Side-chain changes at an antibody interface with the NIP7 pre-PUA domain-containing protein

The target is the 60S ribosome subunit biogenesis protein NIP7 pre-PUA domain-containing protein, or possibly one domain of it. Its sequence is: MKRIKSRDVYAMLEYYGIKKRINAIFFVTEGGKVFMIPEYIDIPAKIYSVGLCIGKIEKEGFRFTIEGAQIFYNLATKQILELNDEQLYDWVRGINTKVNVKDGYYILKYKDDIVGGGKVKNGVLWNFVKKNRRIKKL

The binder is an antibody Fv, made of heavy-chain (HC) and light-chain (LC) variable domains. It starts as: VH: EVQLLQSGAELVRPGALVKLSCKASGFTNTNYTIHWVKQRPEQGLEWFGWISMLNGAAIYDPKFQGKASITADTSSNTAYLQLSSLTSEDTAVYYCAGRDRKNGNKVYWGQGTSVTVSS VL: DVLMTQTPLSLPVSLGDQASISCRSSQSLLHLFGIYAIEWYLQKPGQSPKLLIYKASKLASGVPDRFSGSGSGTDFTLKISRVEAEDLGVYYCFQGGFVPVTFGGGTKLEIK

This is the structural model for those sequences.
């Protein structure tokens, strides 16, 4: 696991309109998973010894985990995709669903809930969740 | 109970280097951080950076990155602040402060170390 | 840098008075999880700072409930409902959510 330069982290977050410099240390695995050790917030859930997994660096961009999307949502100003009832139903069942937005990466929202991070390609929101709602444990 | 014990007062000449220590005790896990803060006589508080006692990674205020070096010896629960190229502007009290993450966001302060730069 | 501006710089009071100290930030202190990344500290003469309030309004362990914090966005307030002699000293607001971490300039609470 390797420390990420702050500039690279800021570029990934700015894609979602997150412009503030969060007081945290960021690490990346060989597989592209990004972990955060925040200074200011106590995280009530158990965390790994290396921090909280907030997302994954993929070839085409950065994809939030559900945890990352939930904690960063209040700072995000773009790349937020509102799901309707049918799209949410597909999402929670692990089914790809049709959406009407540009290709890219999104924070997924249903009403007041943040339900994950996803990738849209060719009008389809791709579901990468193979295991229901697991988070990394400490 | 958590305690932070800082090294003793320093009287040094301009251009010298000083290394201050902050020994932590009473933390129940290694997931805590040590911050370094400067206070010049009759002035406010100024933050240098912090270090994770979990893995030794540090963050700095960019203004001090060439002035200050923050390190840790996790086997002794001790953090260090090294100040280089000292001038009269470095005459201050230097505090360490620890944040315990296990039972909420609690903050503990050391007693401070006085550094006097005198020609 | 996030500039933290405190008012007043000096606040003379009589014991038993209510006291109010203001802190204004140059940008919103809204942070992860939708919390406000602001804390209040008291520094008594010859002593280290002591945490009073965190996350804008949460009382730190061991702090009397005559202290309270409020505010949102860029405007925050610390209140003391009835000032006691042990409350005298310099109060600092502090934001630790963003780099660089910054303090306000301080407000001296003193007997008039």
């Amino acid at each position: 696991m390797k420390r990420i330069k702050s500039r690279d982290v800021y570029a990934m977050l700015e894609y979602y309109g997150i412009k503030k410099r969060i007081n945290a240390i960021f690490f990346v695995t060989e597989g592209g998973k990004v972990f955060m050790i925040p200074e200011y917030i106590d995280i009530p859930a158990k965390i790994y010894s290396v921090g909280l997994c907030i997302g994954k660096i993929e070839k085409e961009g950065f994809r939030f985990t559900i945890e990352g999307a939930q904690i960063f949502y209040n700072l995000a100003t773009k790349q937020i995709l509102e799901l309707n009832d049918e799209q949410l139903y597909d999402w929670v069942r692990g089914i790809n669903t049709k959406v009407n937005v540009k290709d890219g990466y999104y924070i997924l929202k249903y009403k007041d809930d943040i339900v994950g991070g996803g990738k849209v390609k060719n009008g389809v929101l791709w579901n990468f969740v193979k295991k229901n709602r697991r988070i990394k444990k400490l | 109970e958590v305690q932070l014990l800082q090294s003793g007062a320093e009287l040094v000449r301009p251009g010298a280097l000083v290394k201050l220590s902050c020994k932590a005790s009473g933390f129940t896990n290694t997931n805590y951080t040590i911050h370094w803060v400067k206070q010049r006589p009759e002035q406010g508080l100024e933050w240098f950076g912090w270090i994770s006692m979990l893995n030794g990674a540090a963050i700095y205020d960019p203004k001090f990155q060439g002035k200050a070096s923050i390190t840790a010896d996790t086997s002794s629960n001790t953090a260090y602040l090294q100040l280089s190229s000292l001038t009269s502007e470095d005459t201050a009290v230097y505090y360490c402060a620890g944040r315990d993450r296990k039972n909420g966001n609690k903050v503990y302060w050391g007693q401070g170390t006085s550094v006097t730069v005198s020609s | 840098d996030v500039l933290m501006t405190q008012t007043p710089l000096s606040l003379p009071v009589s014991l038993g008075d209510q006291a109010s100290i203001s802190c204004r930030s140059s940008q919103s202190l809204l942070h992860l999880f939708g919390i406000y990344a602001i804390e209040w500290y008291l520094q008594k003469p010859g002593q280290s700072p002591k945490l009073l309030i965190y996350k804008a309004s949460k009382l730190a362990s061991g702090v009397p409930d005559r202290f309270s914090g409020s505010g949102s966005g860029t405007d925050f307030t610390l209140k003391i409902s009835r000032v006691e002699a042990e409350d005298l000293g310099v109060y600092y607001c502090f934001q630790g959510g963003f780099v660089p971490v910054t303090f306000g300039g301080g407000t001296k609470l003193e007997i008039k």

The site takes in the target loops Lys20–Asn23 and Glu39–Ile43, nearby strands, and helical residues around Ser49 and Ile71. Binder residues carry HC or LC and are numbered sequentially along each chain, while unprefixed residues belong to the target. Every structure and every shift in binding described here is computed by a model rather than measured. Each candidate is built from and compared with the current lead, initially the starting design.

1. LC Leu32→Phe alters a CDR-L1 residue resting against Ile22, Met36, Ile41, Ile71 and Phe72. Predicted affinity is about the same, and the change is not kept. The ring gains Pro38 and loses Phe72, suggesting an even trade within this hydrophobic patch.

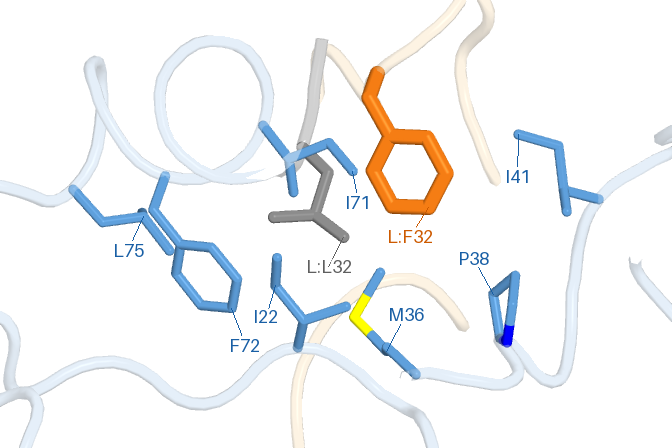
LC Leu32→Phe near Ile22, Met36, Pro38 and Phe72, with the old side chain gray, the new one orange and target residues blue. Each close-up shows one of several predicted models, with close polar atoms joined by dashes; a bond that most other predictions lack is treated as absent in the text.

2. LC Phe33→Pro replaces a residue that lies against Ile41 and Ile71 and shares a backbone hydrogen bond with the latter. The candidate performs comparably in silico, so the current lead stays. Proline only grazes Ile71, but gains elsewhere, including LC Phe98 against Leu75, may compensate.

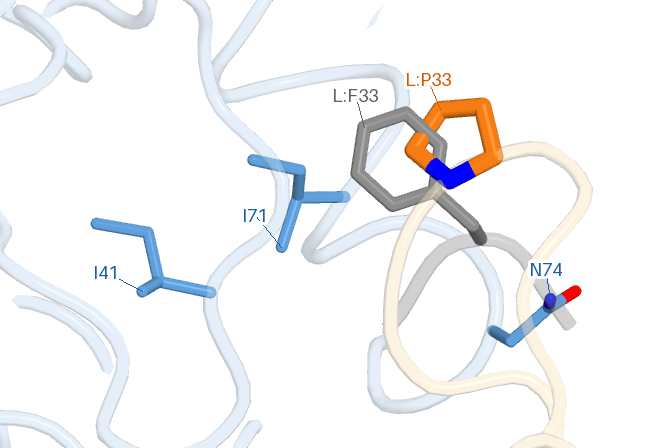
LC Phe33→Pro beside Ile41, Ile71 and Asn74.

3. LC Gly34→Tyr adds a ring where glycine just brushes Asn74. By the model, this candidate is far less likely to bind, and it is dropped. No reliable pose emerges, so crowding by the ring is only a possible explanation.

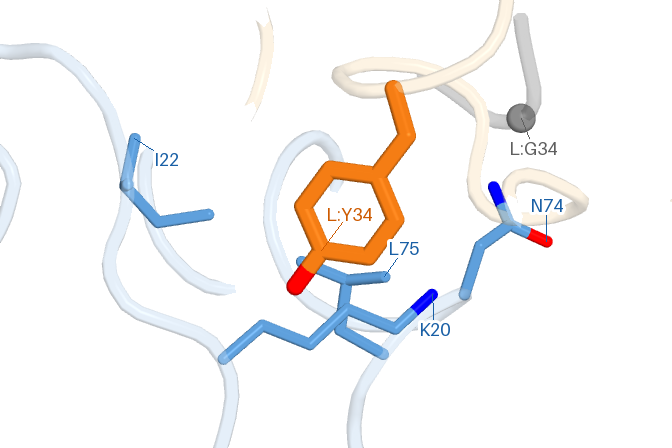
LC Gly34→Tyr laid onto the earlier design's pose, with Lys20, Ile22, Asn74 and Leu75.

4. LC Gly96→Leu enlarges a CDR-L3 residue whose backbone hydrogen-bonds to Asn23. The modelled interaction gets weaker, and glycine stays. Leucine keeps that bond and reaches Tyr40, but LC Ile35 and LC Lys55 lose contacts with Tyr40, as though the added bulk disturbs its seating.

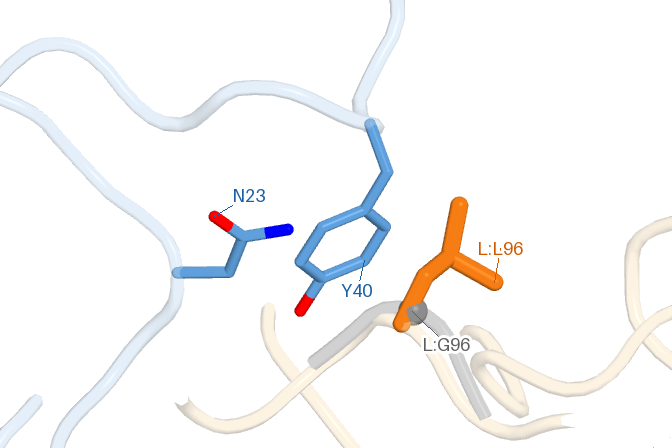
LC Gly96→Leu with Asn23 and Tyr40.

5. LC Gly34→Glu puts an acid in place of the glycine skirting Asn74. Predicted affinity hardly moves, leaving the current lead in place. Glutamate finds no lasting partner on the target. Its tolerance suggests that tyrosine's difficulty here is not a strict need for glycine.

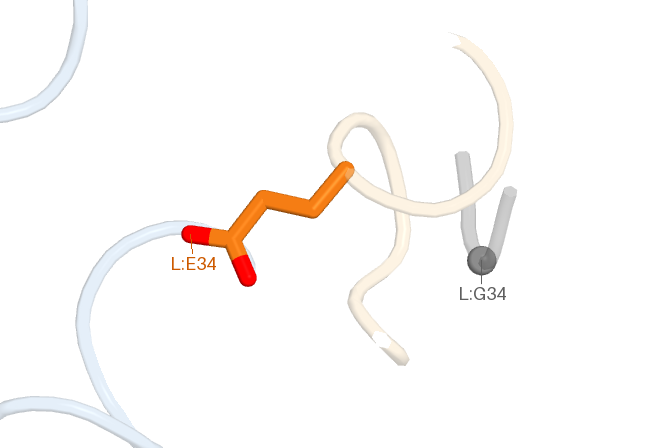
LC Gly34→Glu, with the old binder laid onto the new pose and no target residue close enough to draw.

6. HC Gly104→Leu adds a side chain to a CDR-H3 position that scarcely reaches Asp42. The candidate outperforms the starting design in silico and becomes the current lead. Leucine lies against Tyr40, Ile41 and Asp42, while HC His35 and HC Arg99 gain contact with Tyr40. Fuller coverage of this loop probably outweighs the loss of some LC contacts there.

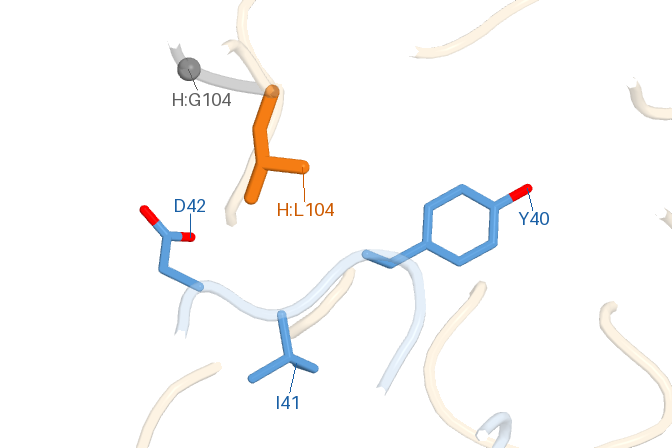
HC Gly104→Leu with Tyr40, Ile41 and Asp42, the old binder laid onto the new pose.

7. LC Leu30→Val shortens a CDR-L1 side chain touching Asn74. Predicted affinity is lower, so leucine is retained. Valine makes no persistent target contact, and LC Ser28 loses its bond to Lys20, suggesting that leucine's reach helps position CDR-L1.

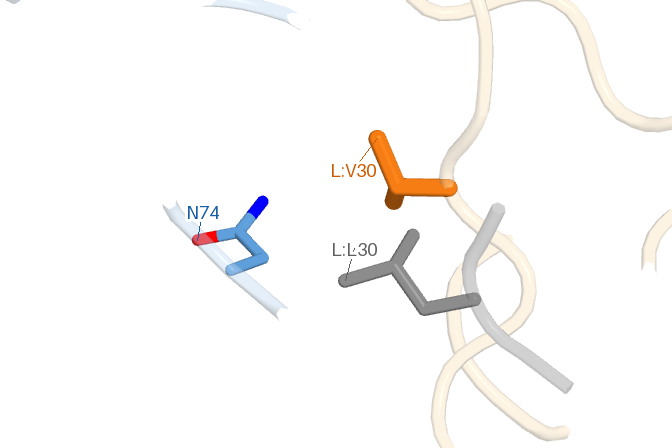
LC Leu30→Val beside Asn74.

8. HC Lys102→Leu removes the charge from a CDR-H3 residue lying against Tyr48. The modelled interaction gets stronger, and the change is carried forward. Leucine meets Ala45, HC Arg101 now contacts Tyr48, and LC Phe33 bonds to the Ile71 backbone. A nonpolar side chain plausibly suits the methyl group and aromatic ring of this surface better than lysine does.

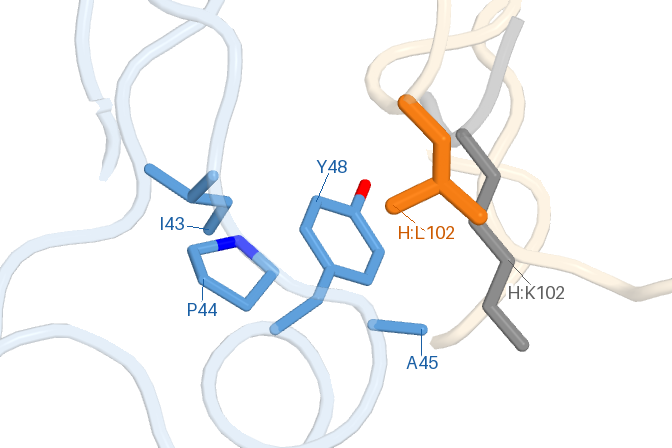
HC Lys102→Leu near Ile43, Pro44, Ala45 and Tyr48.

9. LC Gly96→Leu returns, now alongside both CDR-H3 leucines, again replacing the glycine bonded to Asn23. It underperforms the current lead in silico by a wide margin and is discarded. Leucine keeps the bond and touches Tyr40, but HC Leu104 loses Ile41 and HC Arg101 loses its salt bridge with Glu39. Bulk here appears to interfere with the HC's hold on that loop.

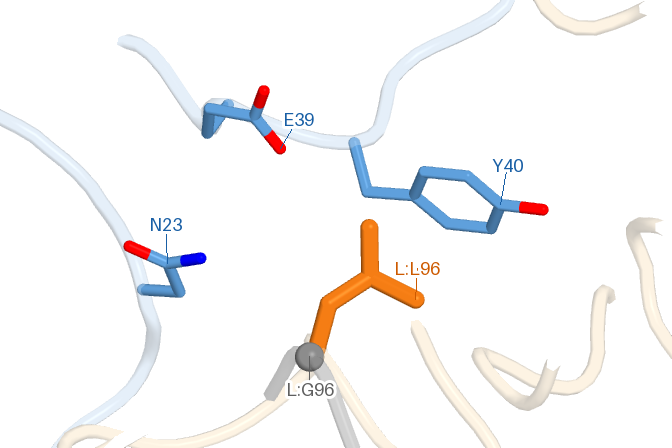
LC Gly96→Leu with Asn23, Glu39 and Tyr40.

10. LC Gly96→Asp places a short, charged side chain on the same Asn23-bonded backbone. Predicted affinity is far lower, and glycine remains. The model cannot place the complex with confidence. Together with the leucine results, this suggests little room here, perhaps compounded by repulsion from Glu39.

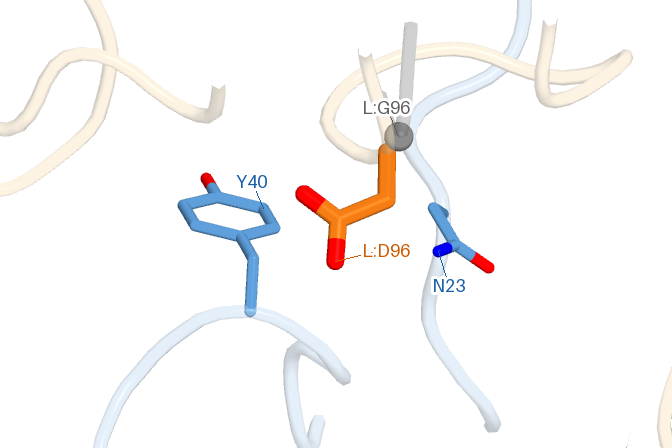
LC Gly96→Asp with Asn23 and Tyr40.

11. HC Leu54→Arg introduces charge at a CDR-H2 residue that contacts Tyr48 in the current lead. The model rates this candidate less likely to bind, and it is set aside. Arginine instead hydrogen-bonds to the Ser49 backbone, which apparently does not repay the lost nonpolar contact.

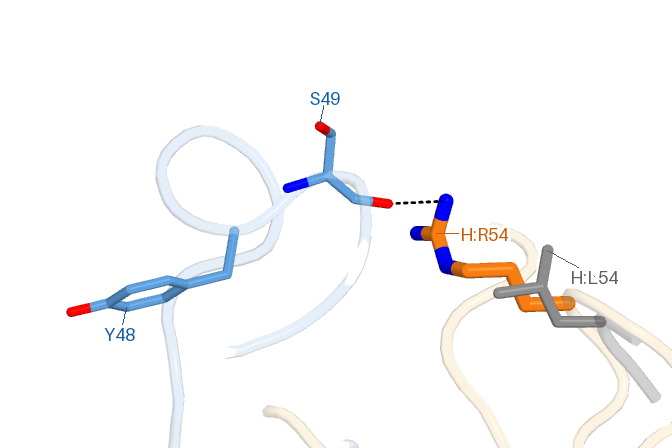
HC Leu54→Arg beside Tyr48 and Ser49.

12. LC Ser28→Glu alters a CDR-L1 residue with a backbone hydrogen bond to Lys20. The modelled interaction weakens, so serine stays. Glutamate holds no stable contact despite that lysine's opposite charge, and HC Ala57 and HC Ala58 lose Ile25 and Arg3, respectively. These losses hint at a shift in the binder's seating.

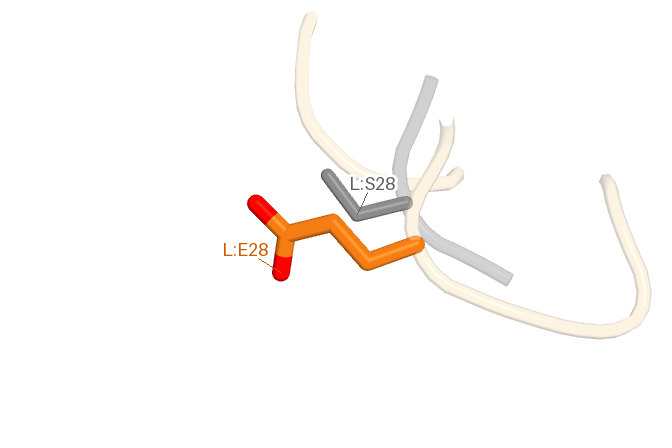
LC Ser28→Glu, with the old binder laid onto the new pose and no target residue within drawing range.

13. LC Leu32→Tyr replaces the leucine nestled among Ile22, Met36, Ile41, Ile71 and Phe72. Binding becomes far less likely by the model, and the change is rejected. Tyrosine touches Ile22, Pro38 and Ile71 but misses the rest of the patch. Because phenylalanine is tolerated, the likely cause is the polar hydroxyl in hydrophobic surroundings.

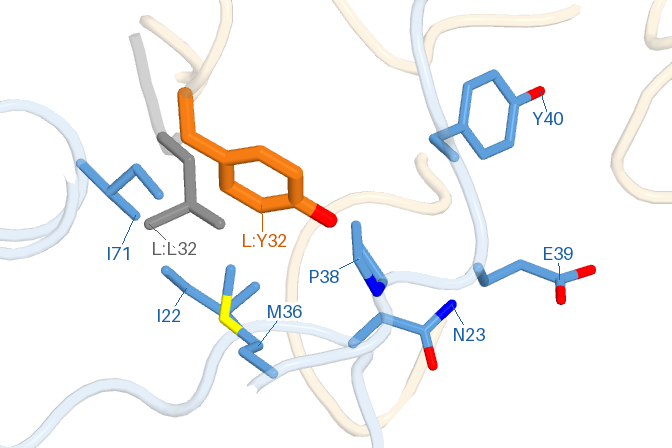
LC Leu32→Tyr near Ile22, Met36, Pro38 and Ile71.

14. LC Phe98→Met exchanges a CDR-L3 ring touching Lys20, Ile22 and Leu75 for a flexible chain. The candidate underperforms in silico and is not adopted. Methionine keeps those partners and adds Arg21, but backbone bonds to Arg3 and Lys20 disappear elsewhere. The rigid ring may brace the interface better.

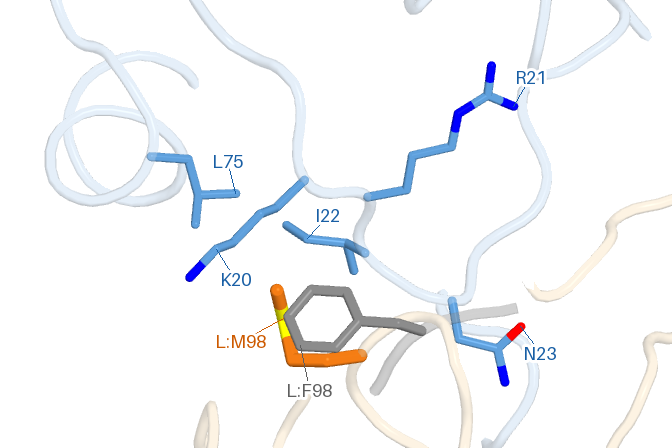
LC Phe98→Met with Lys20, Arg21, Ile22, Asn23 and Leu75.

15. LC Val101→Leu lengthens a CDR-L3 side chain in marginal contact with Asn23. Predicted affinity is higher, making this the current lead. Leucine settles against Asn23, LC Lys55 leans on Tyr40, and the Glu39 salt bridge passes from HC Arg101 to HC Arg99. The extra reach probably fills a gap beside Asn23.

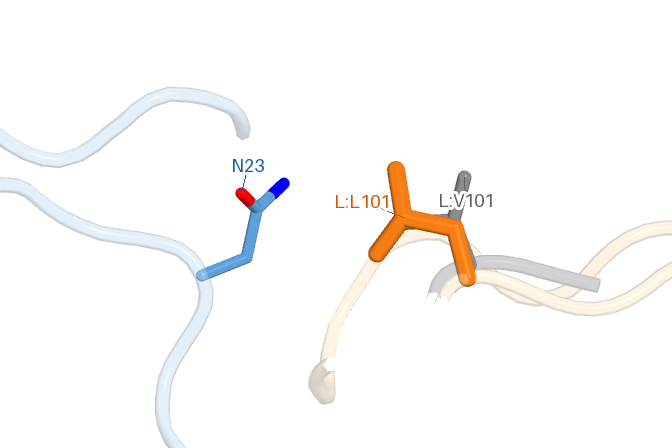
LC Val101→Leu beside Asn23.

16. HC Arg101→Leu replaces a CDR-H3 residue that touches Glu39 and Tyr48 and has a backbone hydrogen bond to the latter. The modelled interaction is essentially unchanged, and arginine stays. Leucine reproduces these contacts, so the charge seems dispensable now that HC Arg99 pairs with Glu39.

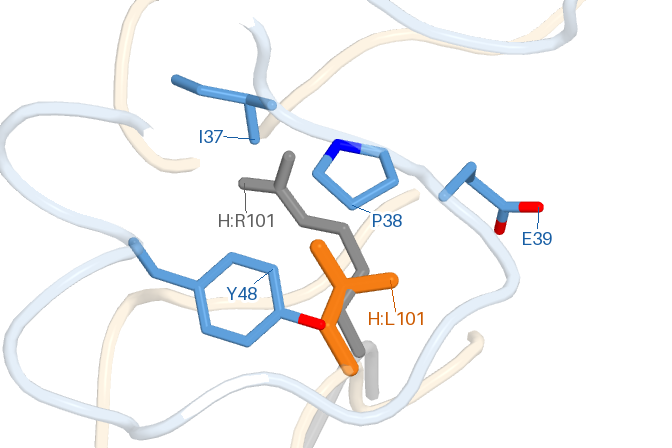
HC Arg101→Leu near Ile37, Pro38, Glu39 and Tyr48.

The best design overall is candidate 15, carrying HC Gly104→Leu/HC Lys102→Leu/LC Val101→Leu. Its predicted affinity is far higher than that of the starting design, and its interface is modelled with confidence. Its sequence is: VH: EVQLLQSGAELVRPGALVKLSCKASGFTNTNYTIHWVKQRPEQGLEWFGWISMLNGAAIYDPKFQGKASITADTSSNTAYLQLSSLTSEDTAVYYCAGRDRLNLNKVYWGQGTSVTVSS VL: DVLMTQTPLSLPVSLGDQASISCRSSQSLLHLFGIYAIEWYLQKPGQSPKLLIYKASKLASGVPDRFSGSGSGTDFTLKISRVEAEDLGVYYCFQGGFVPLTFGGGTKLEIK

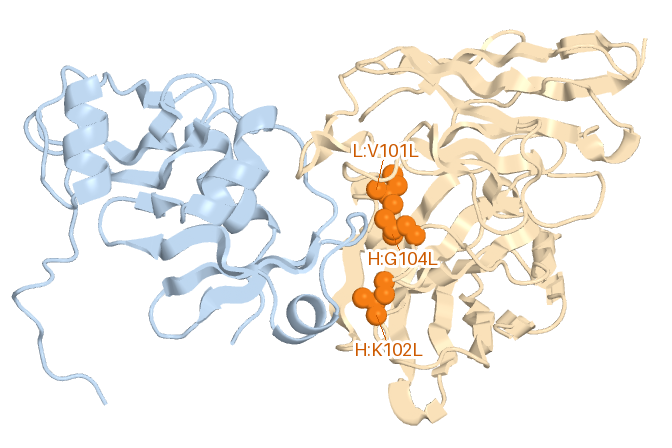
The final complex, with the target pale blue, the binder pale orange and side chains that differ from the start as orange spheres.

For this target, the predictions favor close nonpolar contact around a set of polar anchors. HC Thr33, HC His35 and HC Arg99 hold Glu39, LC Lys55 pairs with Asp42, and HC Trp50 and the CDR-L3 backbone hydrogen-bond to Asn23. Around them, leucine suits HC 104 against Tyr40–Asp42, HC 102 against Ala45 and Tyr48, and LC 101 against Asn23. The hydrophobic patch around Ile22, Met36 and Ile71 accepts leucine or phenylalanine at LC 32.

The predictions also favor keeping glycine at LC 96, serine at LC 28, phenylalanine at LC 98, and leucine at LC 30 and HC 54, whereas LC 33 and HC 101 each tolerate the replacement tried. They weigh most heavily against added bulk or negative charge at LC 96 and tyrosine at LC 32 or LC 34.